# Designing a minibinder for a LytR C-terminal domain

The target is a LytR C-terminal domain-containing protein from Fibrobacteraceae.

Target sequence: MALGSLMGCEKEKPPVTEVRSYSGSVEVLNSCGKTGAASQMTIFLRNKGFDVVQYRNDLLQNYEETIIAIRNPQWEGAEALSQILKTKNVLQLKSKRAHVDATVYIGKDFNKIIEQDTP

Starting minibinder: QTYLERLVAFLARETREHGGQIEEVTIETEKGNIVQVPFSRVQHMSEAELLVFFRRAVREADEAGAAAANN

Predicted structure:
Amino acid sequence: MALGSLMGCEKEKPPVTEVRSYSGSVEVLNSCGKTGAASQMTIFLRNKGFDVVQYRNDLLQNYEETIIAIRNPQWEGAEALSQILKTKNVLQLKSKRAHVDATVYIGKDFNKIIEQDTP
Amino acid sequence: QTYLERLVAFLARETREHGGQIEEVTIETEKGNIVQVPFSRVQHMSEAELLVFFRRAVREADEAGAAAANN
């Protein structure tokens, strides 16, 4: 197994409290009906090092709890995303040619999620 | 079980939106065990059939995990 010995420029694994940048892309949907929820979650996730490439309203459903669809299980940020959002509502949907590596469907609990990360 | 009902309803939605792209579905049970199935096995199931399928799969995964832990 090639464990990142390639090129010798591998990033060190950060301590659990450090912010890092993740490769890959995240999409955020406002699935809670609250104005500004997608933009607030986008800012939160960007501050955690995620590349949120778009955010928009969910036209199909509103959710009480935030849900994560991991579309690329091999993406390095997949585990971190669920840990940072502190949710068990995670579905890994291994997909070919997915437009993003993960989609966050923001539920009505988003303020609780964002506030739990503050000191 | 509200948690599993939520994930199954969400999977049914994702099947309609993105089903042509999905190859494999994985969930982690509330007890931390893994259920992983090829999408082909579930892609034509109704939401009710999905709930029955995943309730059984979760139970079996949690029973296997409990036996391995040997409490």

All structures and binding changes here are computed rather than measured, with each variant judged by how a structure prediction model rates its interface.

## The binder's first strand and helix

The first swap is V25→E, in the binder's first strand, where the valine rests against the target's L93. The variant is predicted to bind far worse than the starting design, which remains the template. The model finds no reliable placement for it, so there are no new contacts to read. Putting a charge against a leucine is probably costly.

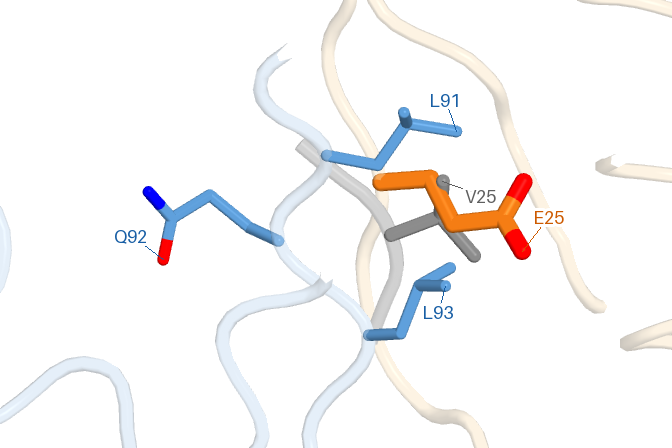
V25→E near the target's L91, Q92 and L93, with the old side chain in gray, the new one in orange and target residues in blue. Only one of the repeated predictions is pictured each time, with dashes for its possible hydrogen bonds; the text follows the consensus of the predictions, so the two can differ.

F10→Y alters a residue of the first helix that lies across the target's Y63, I67, A69, L91 and Y105. This variant scores below the template. The tyrosine gains a hydrogen bond to Y105 but loses Y63, and the binder's L11 slips off the target's L91. The added hydroxyl may crowd this mostly nonpolar patch.

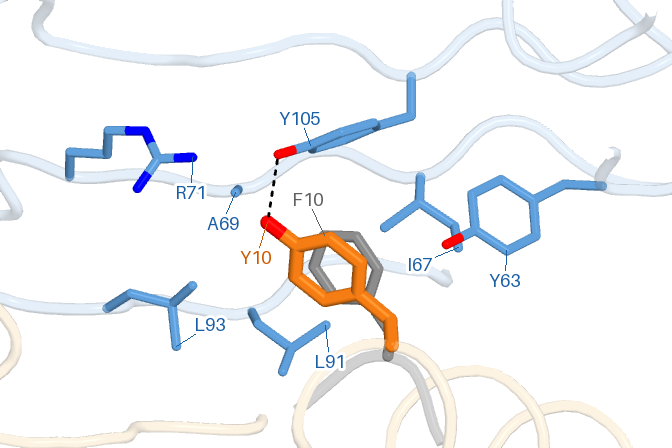
F10→Y among the target's Y63, I67, A69, L91 and Y105.

One turn along, R13→I replaces an arginine that forms a salt bridge with the target's D58, hydrogen-bonds to Y63 and leans on L60 and Y105. The calculation disfavors the swap. Isoleucine touches only the target's Q61, and the binder's E17 loses the target's L60. A short, branched side chain seems to lack the reach this position needs.

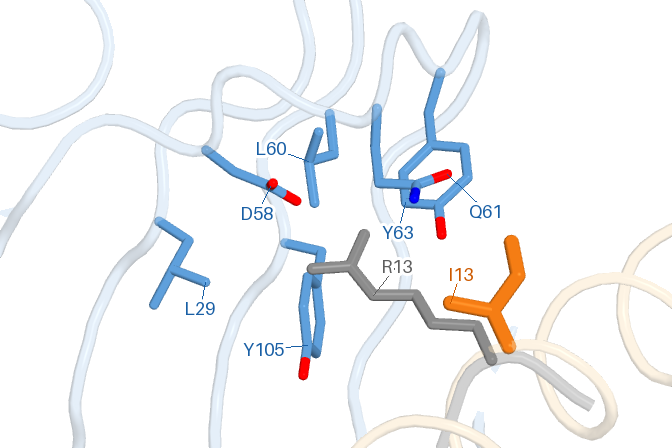
R13→I with the target's D58, L60, Q61, Y63 and Y105.

## The helix end and the neighboring strand

H18→F changes a histidine that only grazes the target's R71 and H99. The swap is predicted to be neutral and is not kept. Phenylalanine settles against both residues, and the binder's Q21 picks up the target's S95, but these additions apparently matter little.

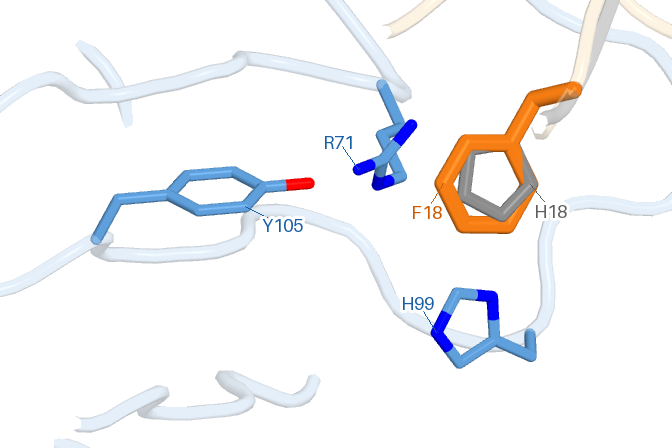
H18→F beside the target's R71 and H99.

In the strand, I27→Y replaces a residue in faint contact with the target's V90 and L91. The variant scores about level with the template, which stays unchanged. The ring makes steadier contact with L91, suggesting that there is room for bulk here but little reward for it.

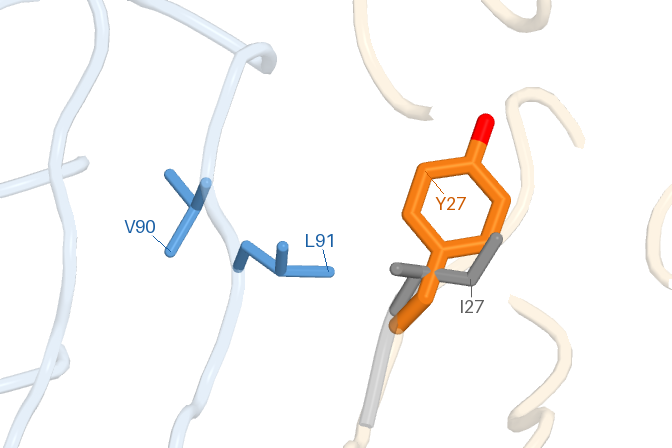
I27→Y next to the target's V90 and L91.

Q21→E sits at the end of the helix, where the binder's backbone hydrogen-bonds to that of the target's K96. Predicted binding is essentially the same. The bond survives, as one might expect of an interaction that uses no side-chain atoms.

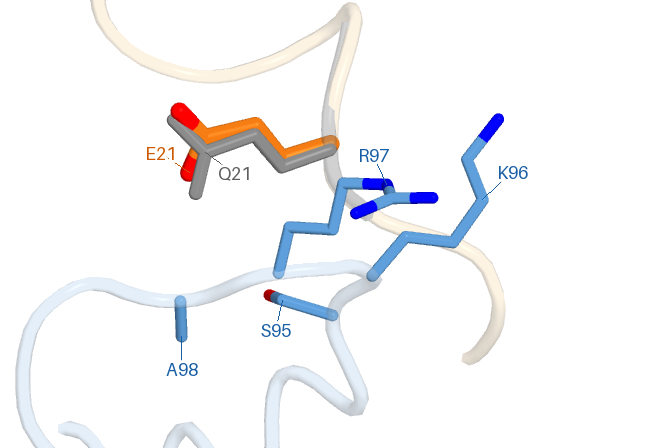
Q21→E alongside the target's S95, K96, R97 and A98.

## Around the target's L91

L7→P replaces a helix leucine that nestles against the target's N89 and L91. It is predicted to be deleterious. Proline keeps L91 but not N89, while the binder's Y3 loses the target's K88 and the binder's L11 loses L91. Proline cannot donate a helical backbone hydrogen bond, so a local distortion could explain why the losses spread along the helix.

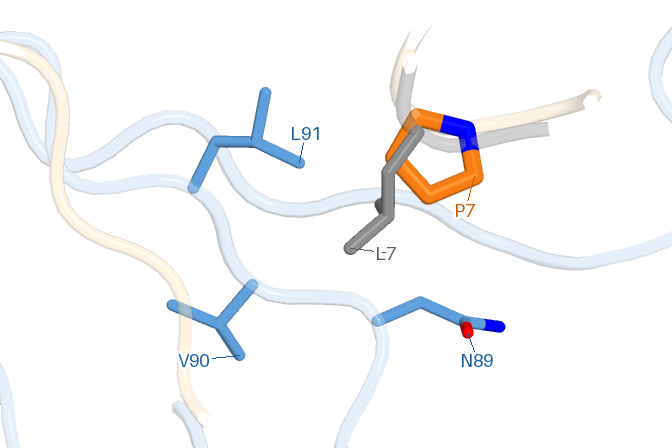
L7→P facing the target's N89, V90 and L91.

The next variant, L11→M, changes another leucine that touches the target's L91. It is predicted to bind worse. Methionine still reaches L91, and the only contact lost is between the binder's E17 and the target's L60, so the contacts offer no clear explanation.

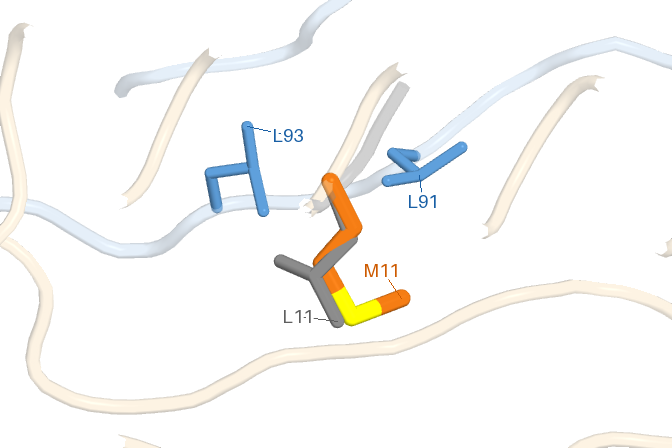
L11→M near the target's L91 and L93.

E28→D shortens a strand residue that has no consistent contact with the target. The calculation is indifferent to it. Aspartate makes no steady contact either, and keeps the same charge.

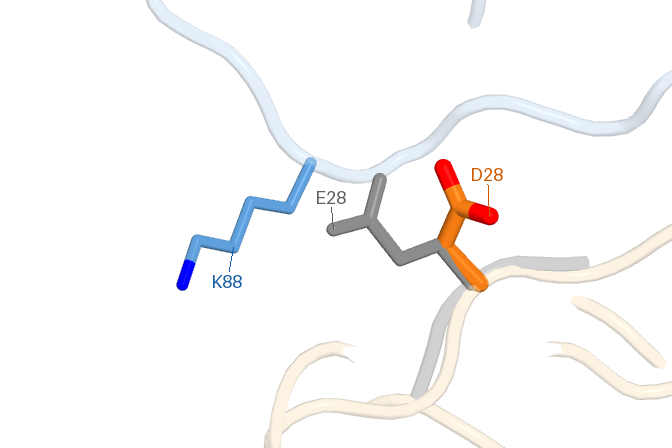
E28→D with the target's K88.

The template is still the starting design when F10→L replaces the ring that spans the target's Y63, I67, A69, L91 and Y105. This variant scores above it and becomes the new template. Leucine retains I67, L91 and Y105. The binder's L7 gains the target's V90, while Y3 loses its hold on the target's K88 and L11 parts from L91. Since the interface improves despite lost contacts, a smaller nonpolar side chain may let the helix sit more comfortably.

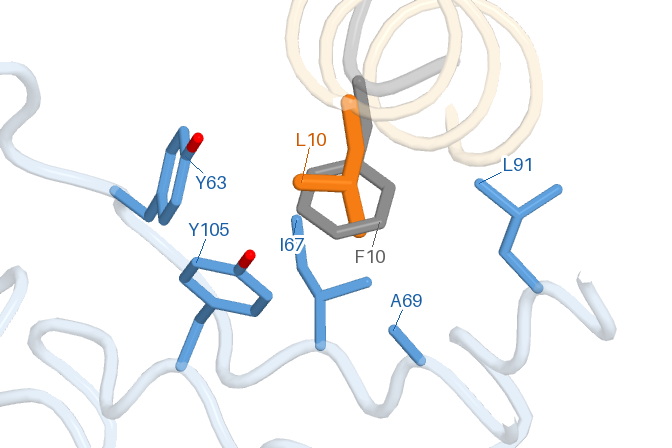
F10→L among the target's Y63, I67, A69, L91 and Y105.

## Polar contacts along the helix and strand

On the L10 template, E14→Y replaces a glutamate that forms a salt bridge with the target's R71, hydrogen-bonds to Y105 and touches L93. The variant scores far below the template. Tyrosine still meets L93 and even hydrogen-bonds to R71, but the charge pairing and the bond to Y105 are gone. A neutral hydroxyl appears to be a poor substitute for the carboxylate.

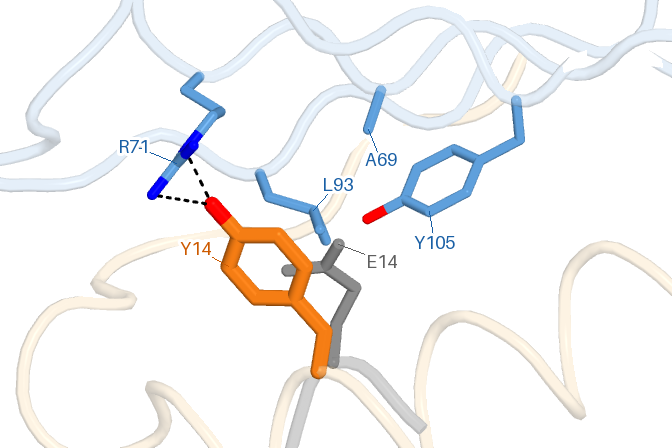
E14→Y with the target's R71, L93 and Y105.

R13→Y again removes the arginine that engages the target's D58, Y63, L60 and Y105. Predicted binding hardly changes, and the template keeps arginine. Tyrosine lies against the target's Q61 and Y105, and the binder's L10 gains the target's Y63. The salt bridge therefore looks replaceable. Tyrosine may succeed in standing in because it reaches Y105, which isoleucine did not, although the two were tested on different templates.

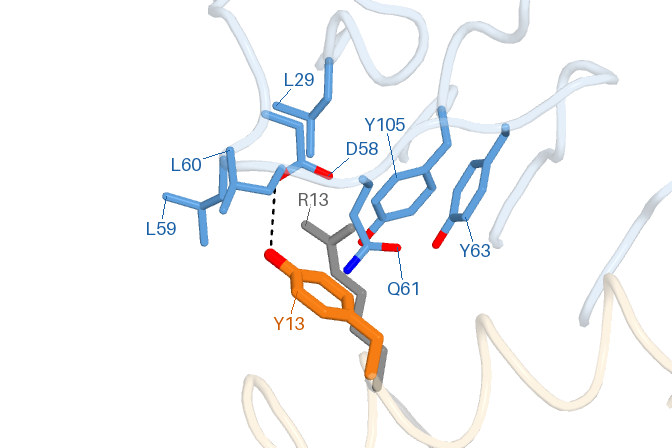
R13→Y with the target's D58, L60, Q61, Y63 and Y105.

T26→D changes a strand residue that pairs backbone to backbone with the target's Q92 and also rests against it. The swap is disfavored by the calculation. Both interactions persist, and the binder's Q21 and E23 even add contacts, so the contacts do not account for the drop. One possibility is that aspartate suits a β-strand less well than threonine does.

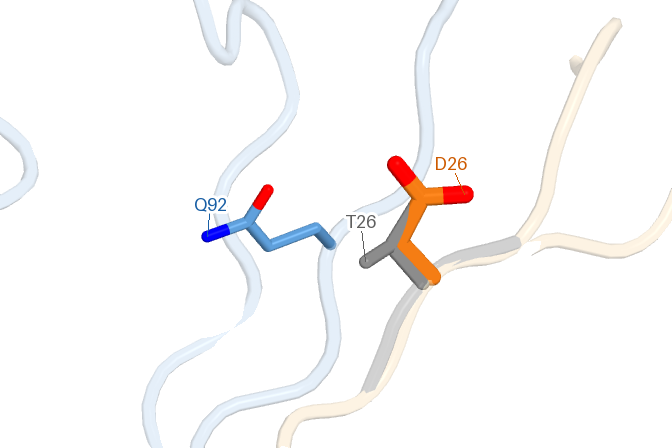
T26→D opposite the target's Q92.

E14→I returns to the glutamate that touches the target's R71, Y105 and L93. This variant is predicted to bind far worse. Isoleucine makes nonpolar contact with L93 and Y105 but none with R71, and the binder's R13 loses the target's Y105. Both replacements at position 14 keep L93 while giving up the salt bridge and the hydrogen bond to Y105, which suggests that those polar interactions are what count.

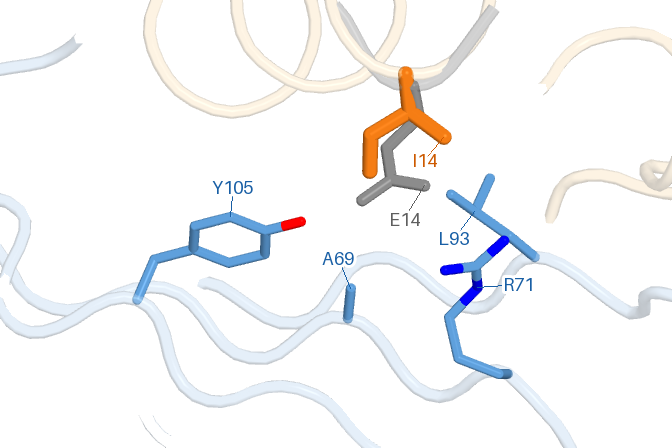
E14→I with the target's R71, L93 and Y105.

## The N-terminal half of the helix

L10→A trims the leucine that touches the target's I67, L91 and Y105. The result is predicted to be neutral, and leucine stays. Alanine reaches only I67, but the binder's L7 and L11 now both meet the target's L91, perhaps compensating. Taken with the other swaps here, this suggests that avoiding excess bulk matters more at position 10 than filling the patch.

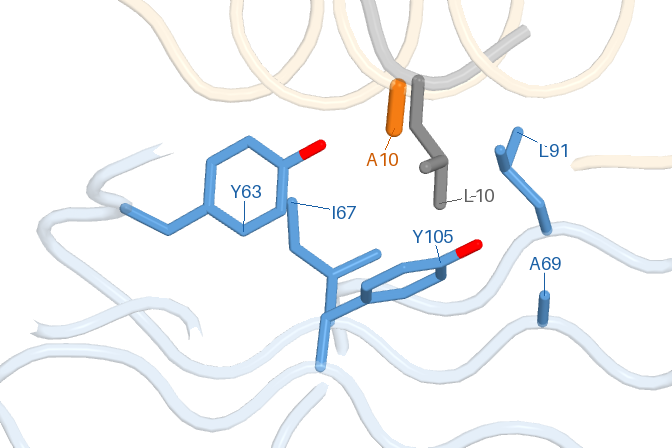
L10→A among the target's I67, L91 and Y105.

Y3→R replaces a tyrosine that, in the L10 template, merely brushes the target's K88 and N89. The calculation favors this variant, and it becomes the template. Arginine hydrogen-bonds to the backbone of K88, while the binder's E23 and I27 gain contact with the target's K96 and L91, respectively. The long, flexible side chain plausibly restores an anchor that loosened with F10→L. Its partner is the lysine's backbone, so the two positive charges need not meet.

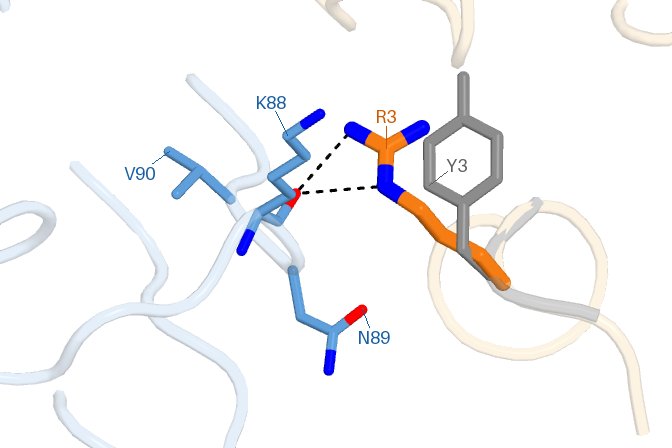
Y3→R beside the target's K88, N89 and V90.

## The whole interface

The best design carries F10→L and Y3→R. It is predicted to bind far better than the starting design, and the model is confident in its interface.

Final minibinder: QTRLERLVALLARETREHGGQIEEVTIETEKGNIVQVPFSRVQHMSEAELLVFFRRAVREADEAGAAAANN

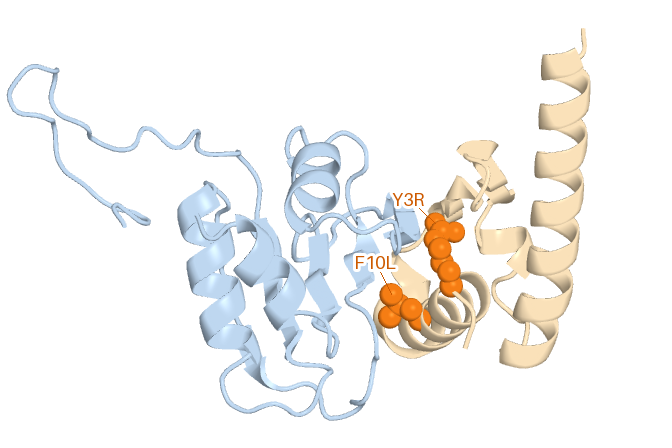
The final complex, with the target in pale blue, the binder in pale orange and the side chains that differ from the start as orange spheres.

## What the target wants

The predictions favor a binder that lays a helix across the target's I67, L91 and Y105 and pairs an adjoining stretch of backbone with the target's Q92, K94 and K96. The most sensitive binder positions tested are 14 and 25. Position 14 favors glutamate, linking the target's R71 and Y105, and position 25 favors nonpolar valine over a charge beside the target's L93.

Along the binder's helix, position 10 does best with a modest nonpolar side chain such as leucine or alanine, and positions 7 and 11 with their leucines. Position 13 accepts arginine or tyrosine, both long enough to reach the target's Y105. Position 3 favors arginine, which can donate a hydrogen bond to the backbone of the target's K88. In the strand, threonine is preferred at position 26, while the swaps tried at binder positions 18, 21, 27 and 28 make little difference.

The calculations argue against removing the carboxylate at 14, placing glutamate at 25 or aspartate at 26, and using an aromatic ring at 10, proline at 7, methionine at 11 or isoleucine at 13.